# Side-chain requirements of a nanobody against a tRNA methyltransferase

The target is a tRNA methyltransferase from Bacillaceae, or possibly one domain of it.

Target sequence: MGIFKQIVNNKINRMSVKELLKYSKKYDVSLTDTQAATLVNIMKEKKVDIFNVEERKELIKKIARVTDQQTARKINQLIQELIAK

Starting nanobody (VHH) sequence: EVQLVESGGGLVQPGRSLTLSCAASGFTGGIAVAGWYRQAPGKQRELVAAIFLLGTFYADSVKGRFTISRDNAKNSIYLQMNSLRPEDTALYYCAIRPKSLGSSGDFDSSFYWGQGTQVTVSS

Here is the predicted structure of the unmutated complex.
């Protein structure tokens, strides 16, 4: 389903600070306003294909640096539910 | 075995509404990704609406008129179609990816499809 992959990647790469904070609250992920803004800027700098394993791992490392390892693992688990087999 | 049963299609006049339902069974853990596709005669199947982790998606042709929703307790997804137009005439398909997939399953084979329900919008 190539169209769905494109839709997901487009949504992730175009996410606003407001949207990121909304989804973090919905899925019980603790992000401060500053952390959310930093992550959005990282996504603007280089777009990510979350279905690509190497690019996804690099994104998760950046998330861990901005937040912490527990938060990054939780986000990784949510992403895996979206793309997992 | 995963089974999808669509319902709610029919013949309606332009400007009216229909609600499509898709009842899913044969898996545990709920629905991770759900979508409604449609295929008109002589056209390719197109994604109409989807609901997933990051919210919803709607095709431009249906934005503001159609709403996708889900009921996790019933493992069901719905498509509310308002202000129907003749151009919406198509066979509508439900597709899902369960949250809990079998470990032996291929990623692409994890999407399951219904047989479709016909929506016809005509005077």
């Amino acid at each position: 389903m190539g169209i769905f992959k494109q839709i997901v990647n487009n949504k992730i790469n175009r996410m606003s600070v407001k949207e990121l904070l909304k989804y973090s609250k919905k899925y019980d992920v603790s992000l401060t306003d500053t952390q959310a803004a930093t992550l959005v800027n990282i996504m603007k700098e280089k777009k990510v294909d979350i279905f690509n394993v190497e690019e996804r791992k690099e994104l998760i490392k950046k998330i861990a640096r901005v937040t912490d390892q527990q938060t990054a693992r939780k986000i990784n688990q949510l992403i895996q539910e979206l793309i997992a087999k | 075995e995963v089974q999808l049963v669509e319902s709610g299609g029919g013949l309606v006049q332009p400007g009216r509404s229909l609600t499509l339902s898709c009842a899913a069974s044969g898996f545990t853990g709920g629905i991770a990704v759900a979508g409604w596709y449609r295929q008109a005669p002589g056209k390719q199947r197109e994604l109409v609406a989807a609901i997933f982790l990051l919210g919803t998606f709607y095709a431009d042709s249906v934005k503001g008129r159609f709403t996708i929703s889900r009921d996790n307790a019933k493992n069901s997804i719905y498509l509310q179609m308002n202000s129907l137009r003749p151009e919406d005439t198509a066979l509508y398909y439900c597709a899902i990816r369960p949250k809990s997939l079998g470990s032996s399953g291929d990623f692409d084979s994890s999407f399951y499809w219904g047989q479709g329900t016909q929506v016809t919008v005509s005077s």

All structures and effects on binding described here are computed predictions, not measurements.

## CDR3 and the target's C-terminal end

The first variant carries R97F in the binder's CDR3 (numbering is sequential along each chain). In the starting design, Arg97 forms a hydrogen bond to the backbone of target Leu82. For R97F, predicted binding is lower, and the starting design remains the incumbent. The variant cannot be placed reliably on the target, so its contacts are unknown, although a phenyl ring could not donate the hydrogen bond that arginine does.

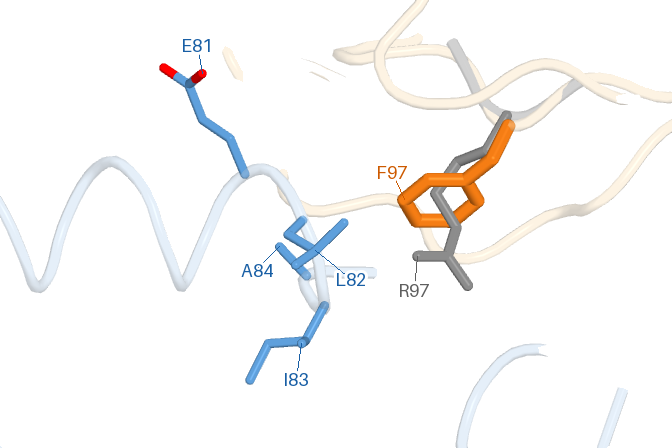
R97F laid onto the earlier pose, with the old side chain in gray, the new one in orange, and target Glu81, Leu82, Ile83 and Ala84 in blue. Dashes in these pictures mark polar contacts in a single prediction; some don't hold up in repeat predictions, and the text doesn't count them.

The next variant combines R97V with F107E, replacing both the arginine bonded to target Leu82 and a CDR3 phenylalanine that rests against target Ala84 and Lys85. As modelled, the pair appears to impair binding and is dropped. No dependable pose emerges, and the cost cannot be assigned to either mutation.

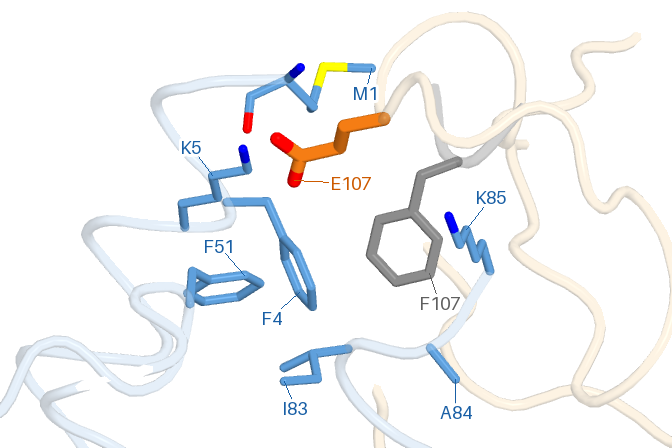
F107E laid onto the earlier pose, near target Phe4, Lys5, Ala84 and Lys85.

A32L and R97Y together alter a CDR1 alanine that grazes target Glu81 and, again, the arginine that reaches target Leu82. Benchmarked against the incumbent, this variant ranks lower for predicted binding and is not retained. Its placement is also uncertain. All the variants so far lose Arg97, which suggests a shared cause, but the effect of A32L is not isolated.

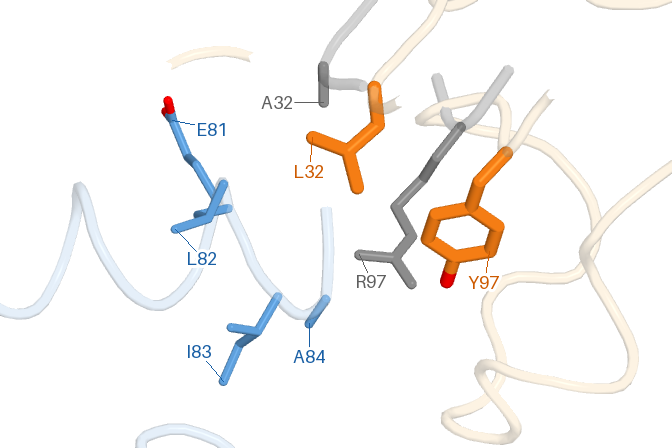
R97Y and A32L beside target Glu81, Leu82, Ile83 and Ala84.

## Around the target's N-terminal helix

F57W enlarges a CDR2 aromatic residue that lies against target Ile7. The predicted interaction benefits, and this variant becomes the incumbent. Trp57 still meets Ile7, but the pose shifts: binder Ala50 now touches target Phe4, and binder Phe107 gains target Phe4 and Lys5. The larger indole may therefore help by reseating the nanobody against the helix.

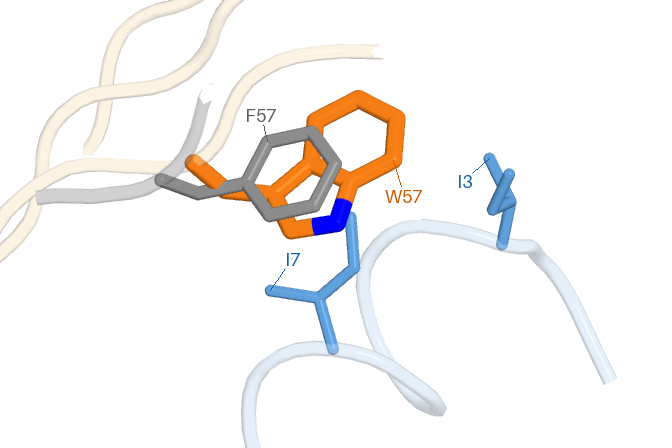
F57W with target Ile3 and Ile7.

V33I adds a carbon to a CDR1 side chain in contact with target Phe4. In terms of predicted binding, it improves on the incumbent and is carried forward with F57W. Ile33 keeps the same partner, so the likely explanation is fuller hydrophobic packing beside the target's aromatic ring.

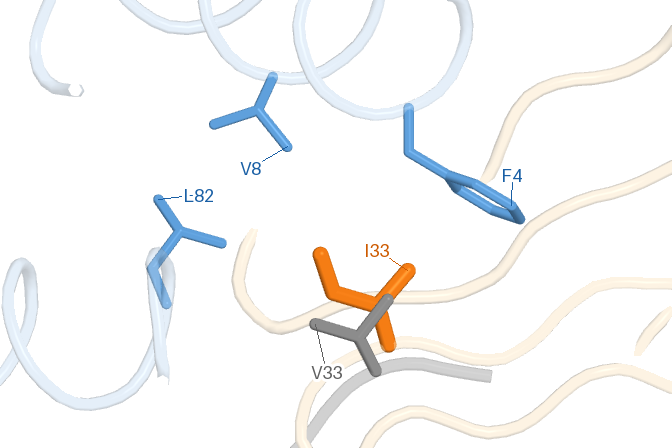
V33I with target Phe4, Val8 and Leu82.

F107L replaces the CDR3 ring that now sits among target Phe4, Lys5, Phe51 and Ile83. For this mutation, computed binding is much lower, and Phe107 stays. No reliable pose is obtained. Leucine preserves hydrophobicity, so this partly aromatic site probably also depends on the size and flat shape of phenylalanine.

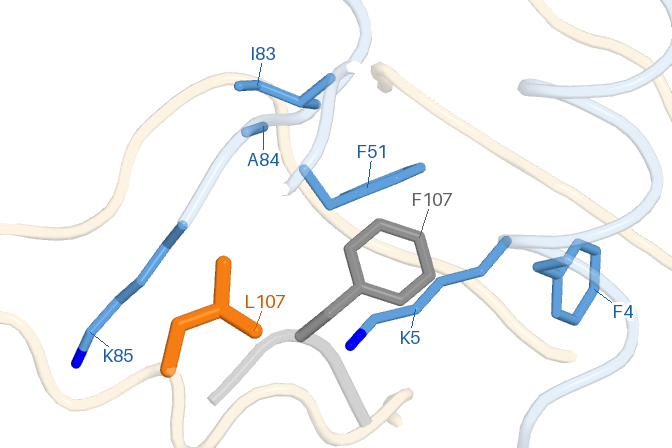
F107L laid onto the earlier pose, among target Phe4, Lys5, Phe51 and Ile83.

## Along the CDR3 and CDR2 loops

G105W puts the largest side chain on a CDR3 glycine that only brushes target Lys85. In the model, it appears to impair binding severely and is discarded. The complex is too uncertain to inspect, but the indole may crowd its surroundings or disturb the loop that presents binder Phe107.

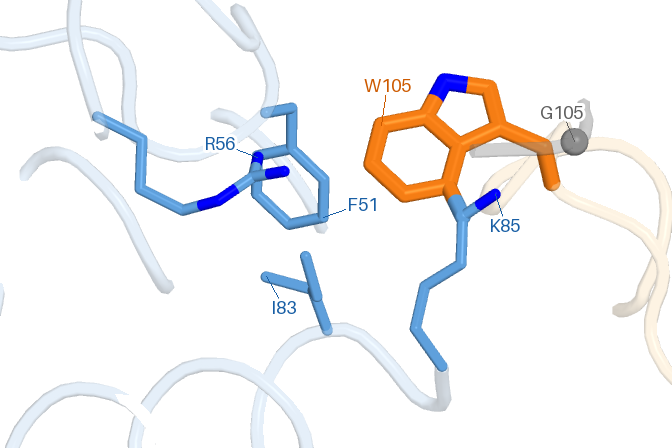
G105W with target Phe51, Arg56, Ile83 and Lys85.

R97E reverses the charge of binder Arg97, which in the incumbent hydrogen-bonds to the backbone of target Ile83 and leans on target Ala84. The variant ranks far below the incumbent for predicted binding and is rejected. Its contacts cannot be established. Glutamate cannot donate to a backbone carbonyl, and its charge is plausibly unwelcome near the C-terminal end of a helix.

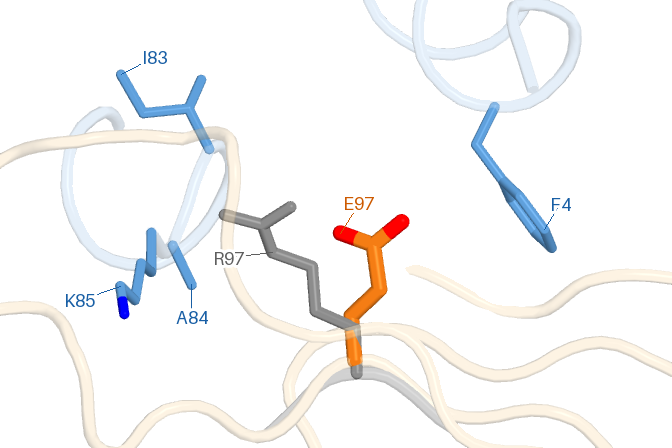
R97E laid onto the earlier pose, near target Phe4, Ile83, Ala84 and Lys85.

F52N and F107Y change two binder rings at once. Phe52, in CDR2, contacts target Ile7, Val8, Lys11 and Leu82, while Phe107 contacts target Phe4, Lys5, Phe51 and Ile83. The predicted interaction suffers greatly, and both phenylalanines are kept. There is no trustworthy structure to explain the loss. Both mutations bring polar groups into largely nonpolar surroundings, and either or both could be responsible.

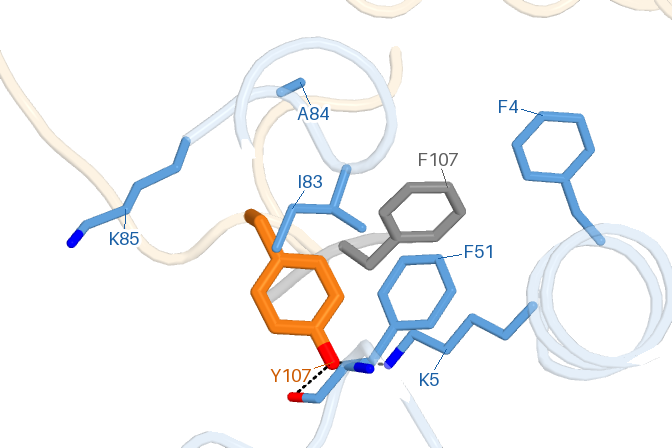
F107Y among target Phe4, Lys5, Phe51 and Ile83.

L54V shortens a CDR2 leucine that nestles among target Lys11, Ile12, Met15 and Tyr23 and makes a backbone hydrogen bond to that tyrosine. In predicted binding, this is a step backward, so Leu54 is retained. Val54 keeps the hydrogen bond and the contacts with Met15 and Tyr23 but loses Lys11 and Ile12. Nearby, binder Phe52 loses target Val8, while binder Leu53 gains target Glu81. Valine seems too short to span the site.

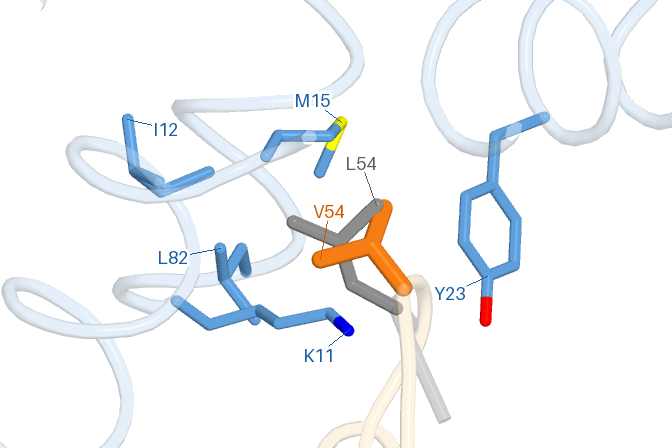
L54V with target Lys11, Ile12, Met15, Tyr23 and Leu82.

R97L substitutes an aliphatic side chain for the arginine that engages the target at Ile83 and Ala84. For this mutation, predicted binding is far lower, and the incumbent stands. The variant finds no convincing pose. Within this otherwise unchanged binder, leucine apparently cannot make up for the reach and polarity of arginine.

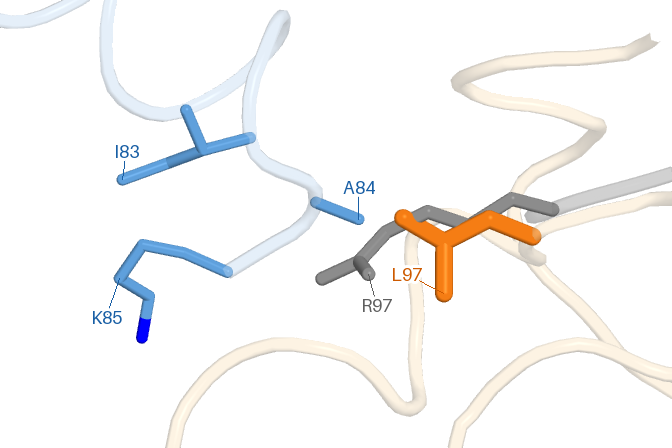
R97L beside target Ile83, Ala84 and Lys85.

G105Q places a flexible, polar side chain on the binder glycine at the edge of target Lys85. When modelled, it appears to leave binding essentially unaffected and is not adopted. Gln105 makes the same marginal contact. Glycine is thus not required here, and the earlier loss with tryptophan more likely reflects its rigid bulk.

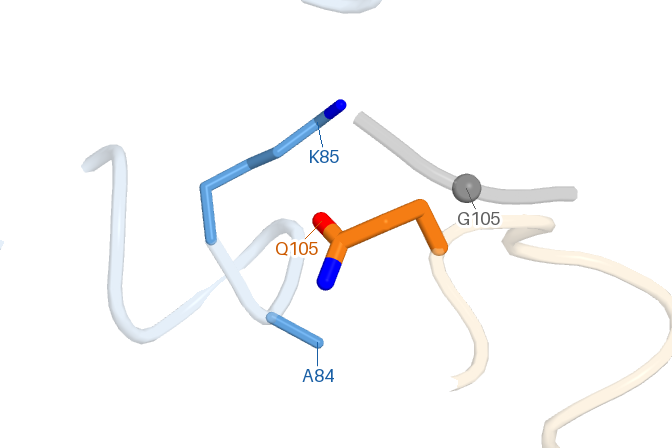
G105Q beside target Ala84 and Lys85.

## The target's C-terminal helix and its surroundings

S100Y introduces an aromatic ring at a CDR3 serine that has no persistent contact with the target. Against the incumbent, the variant ranks about equally for predicted binding, and the serine stays. Tyr100 only skims target Glu81, presumably burying too little surface to matter.

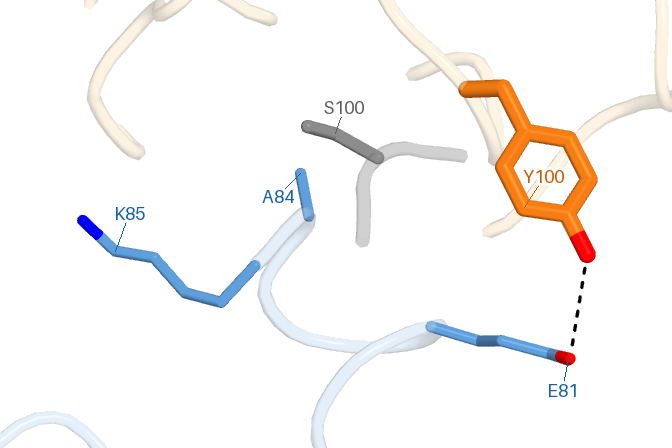
S100Y with target Glu81, Ala84 and Lys85.

L53V and W57Y reduce the size of two CDR2 residues. Leu53 lies against target Tyr27, Leu78 and Leu82, with a backbone hydrogen bond to Tyr27, and Trp57 covers target Ile7. The computed interaction suffers, and neither mutation is kept. Val53 touches only Tyr27, without the hydrogen bond, and binder Phe52 loses target Leu82, whereas Tyr57 still meets Ile7. The contacts point toward position 53, but a cost from removing the tryptophan cannot be excluded.

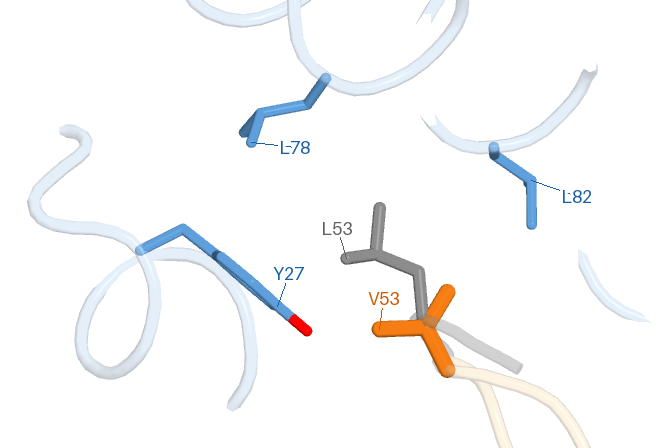
L53V with target Tyr27, Leu78 and Leu82.

L101H exchanges a CDR3 leucine in glancing contact with target Glu81 for a more polar ring. In terms of predicted binding, it is neither a clear gain nor a clear loss, and the incumbent is unchanged. His101 lightly touches target Lys85 instead, consistent with a peripheral position that contributes little.

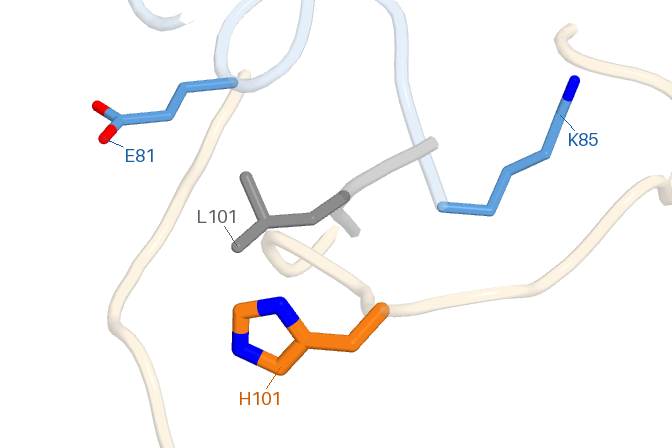
L101H with target Glu81 and Lys85.

G35A is next paired with R97L. Gly35, in CDR1, scarcely reaches target Phe4, while Arg97 bonds to the backbone of target Ile83 and contacts target Ala84. For this pair, predicted binding is roughly steady, and the incumbent is kept. Leu97 has no lasting target contact, Ala35 grazes target Ile3 and Ile7, and the pose shifts. In the binder's framework, Tyr37 trades target Phe4 for Ile3 and a hydrogen bond to Gln6, while Leu47 moves from target Ile3 and Phe4 to Ile7. Because R97L alone is so costly, G35A appears to compensate, perhaps by favoring a pose less dependent on the arginine.

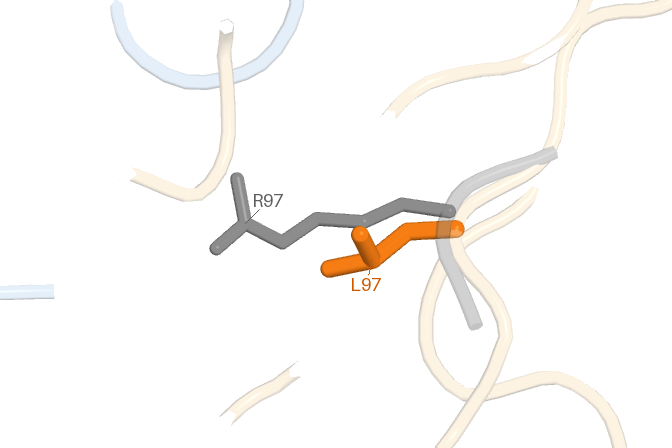
R97L with the old binder laid onto the new pose and no target residue close enough to be drawn.

L53M and S100N alter the CDR2 leucine that contacts target Tyr27, Leu78 and Leu82, together with the CDR3 serine that lacks a steady partner. The modelled combination appears to enhance binding and becomes the incumbent. Met53 preserves the leucine's contacts and backbone hydrogen bond and adds target Glu81, while Asn100 just reaches target Ala84 and Lys85. Binder Leu54 gains target Leu82 and binder Asp108 gains target Lys5, although Arg97 loses its hydrogen bond to target Ile83. The longer, more flexible methionine is a plausible contributor, but neither mutation is tested alone.

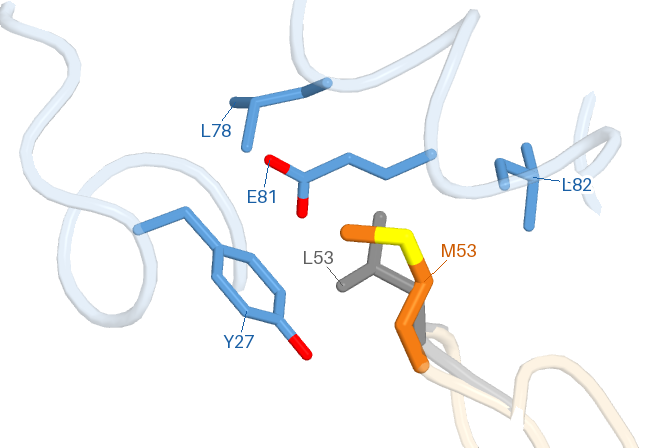
L53M with target Tyr27, Leu78, Glu81 and Leu82.

K99R conserves the charge of a CDR3 lysine that makes only faint contact with target Glu81. Benchmarked against the incumbent, the variant ranks higher for predicted binding and replaces it. Arg99 forms a salt bridge with Glu81, probably helped by the reach and broad hydrogen-bonding edge of its guanidinium group. Binder Asp108 also gains a salt bridge with target Lys5 while giving up its packing against target Gly2, and binder Arg97 loses a hydrogen bond to the backbone of target Ala84.

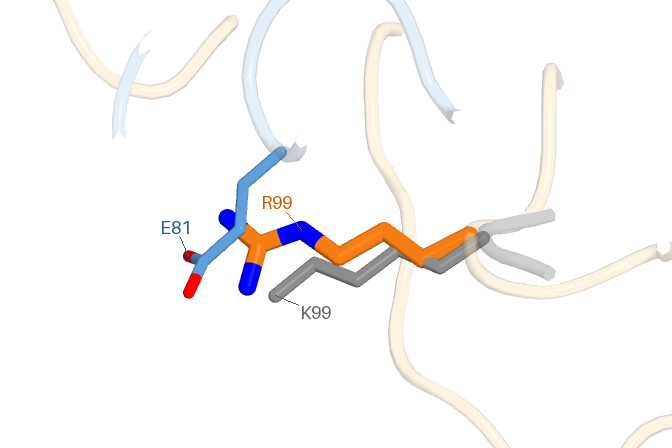
K99R with target Glu81.

## The interface as a whole

The best design overall carries V33I, L53M, F57W, K99R and S100N. It is predicted to bind far better than the starting nanobody, and its interface is modelled with confidence.

Final sequence: EVQLVESGGGLVQPGRSLTLSCAASGFTGGIAIAGWYRQAPGKQRELVAAIFMLGTWYADSVKGRFTISRDNAKNSIYLQMNSLRPEDTALYYCAIRPRNLGSSGDFDSSFYWGQGTQVTVSS

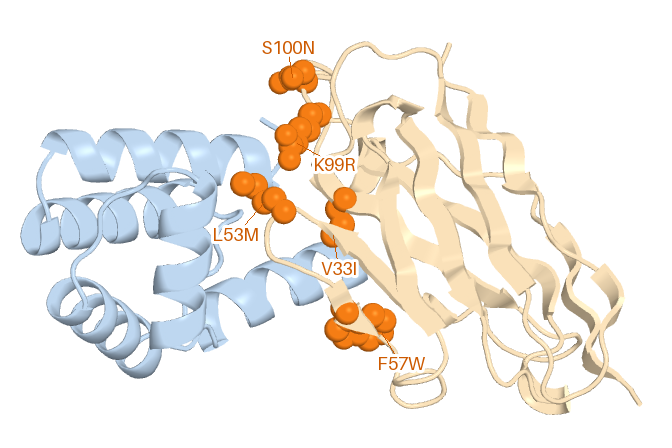
The whole final complex, with the target in pale blue, the binder in pale orange and the side chains that differ from the start as orange spheres.

The predictions favor a binder that surrounds the target's N-terminal helix with well-fitted nonpolar side chains. Target Phe4 is the focus, contacted by binder Ile33, Tyr37, Leu47, Ala50, Phe107 and Phe111, while binder Phe52 and Trp57 cover target Ile7. Isoleucine is preferred to valine at position 33, tryptophan to phenylalanine at 57, and phenylalanine strongly to leucine at 107. In CDR2, positions 53 and 54 appear to need hydrophobic side chains with reach, here methionine and leucine, alongside their backbone hydrogen bonds to target Tyr27 and Tyr23.

Around this core, the predictions favor complementary charges, with binder Arg99 facing target Glu81 and binder Asp106 and Asp108 facing target Lys5. Arginine is the safest choice at position 97, where replacement is tolerated only with G35A and a shifted pose. Single mutations at the peripheral binder positions 100, 101 and 105 bring no predicted gain. The changes to avoid are great bulk at 105, shorter side chains in the CDR2 contact patch and, on the weaker evidence of paired mutations, polar replacements for Phe52 and Phe107.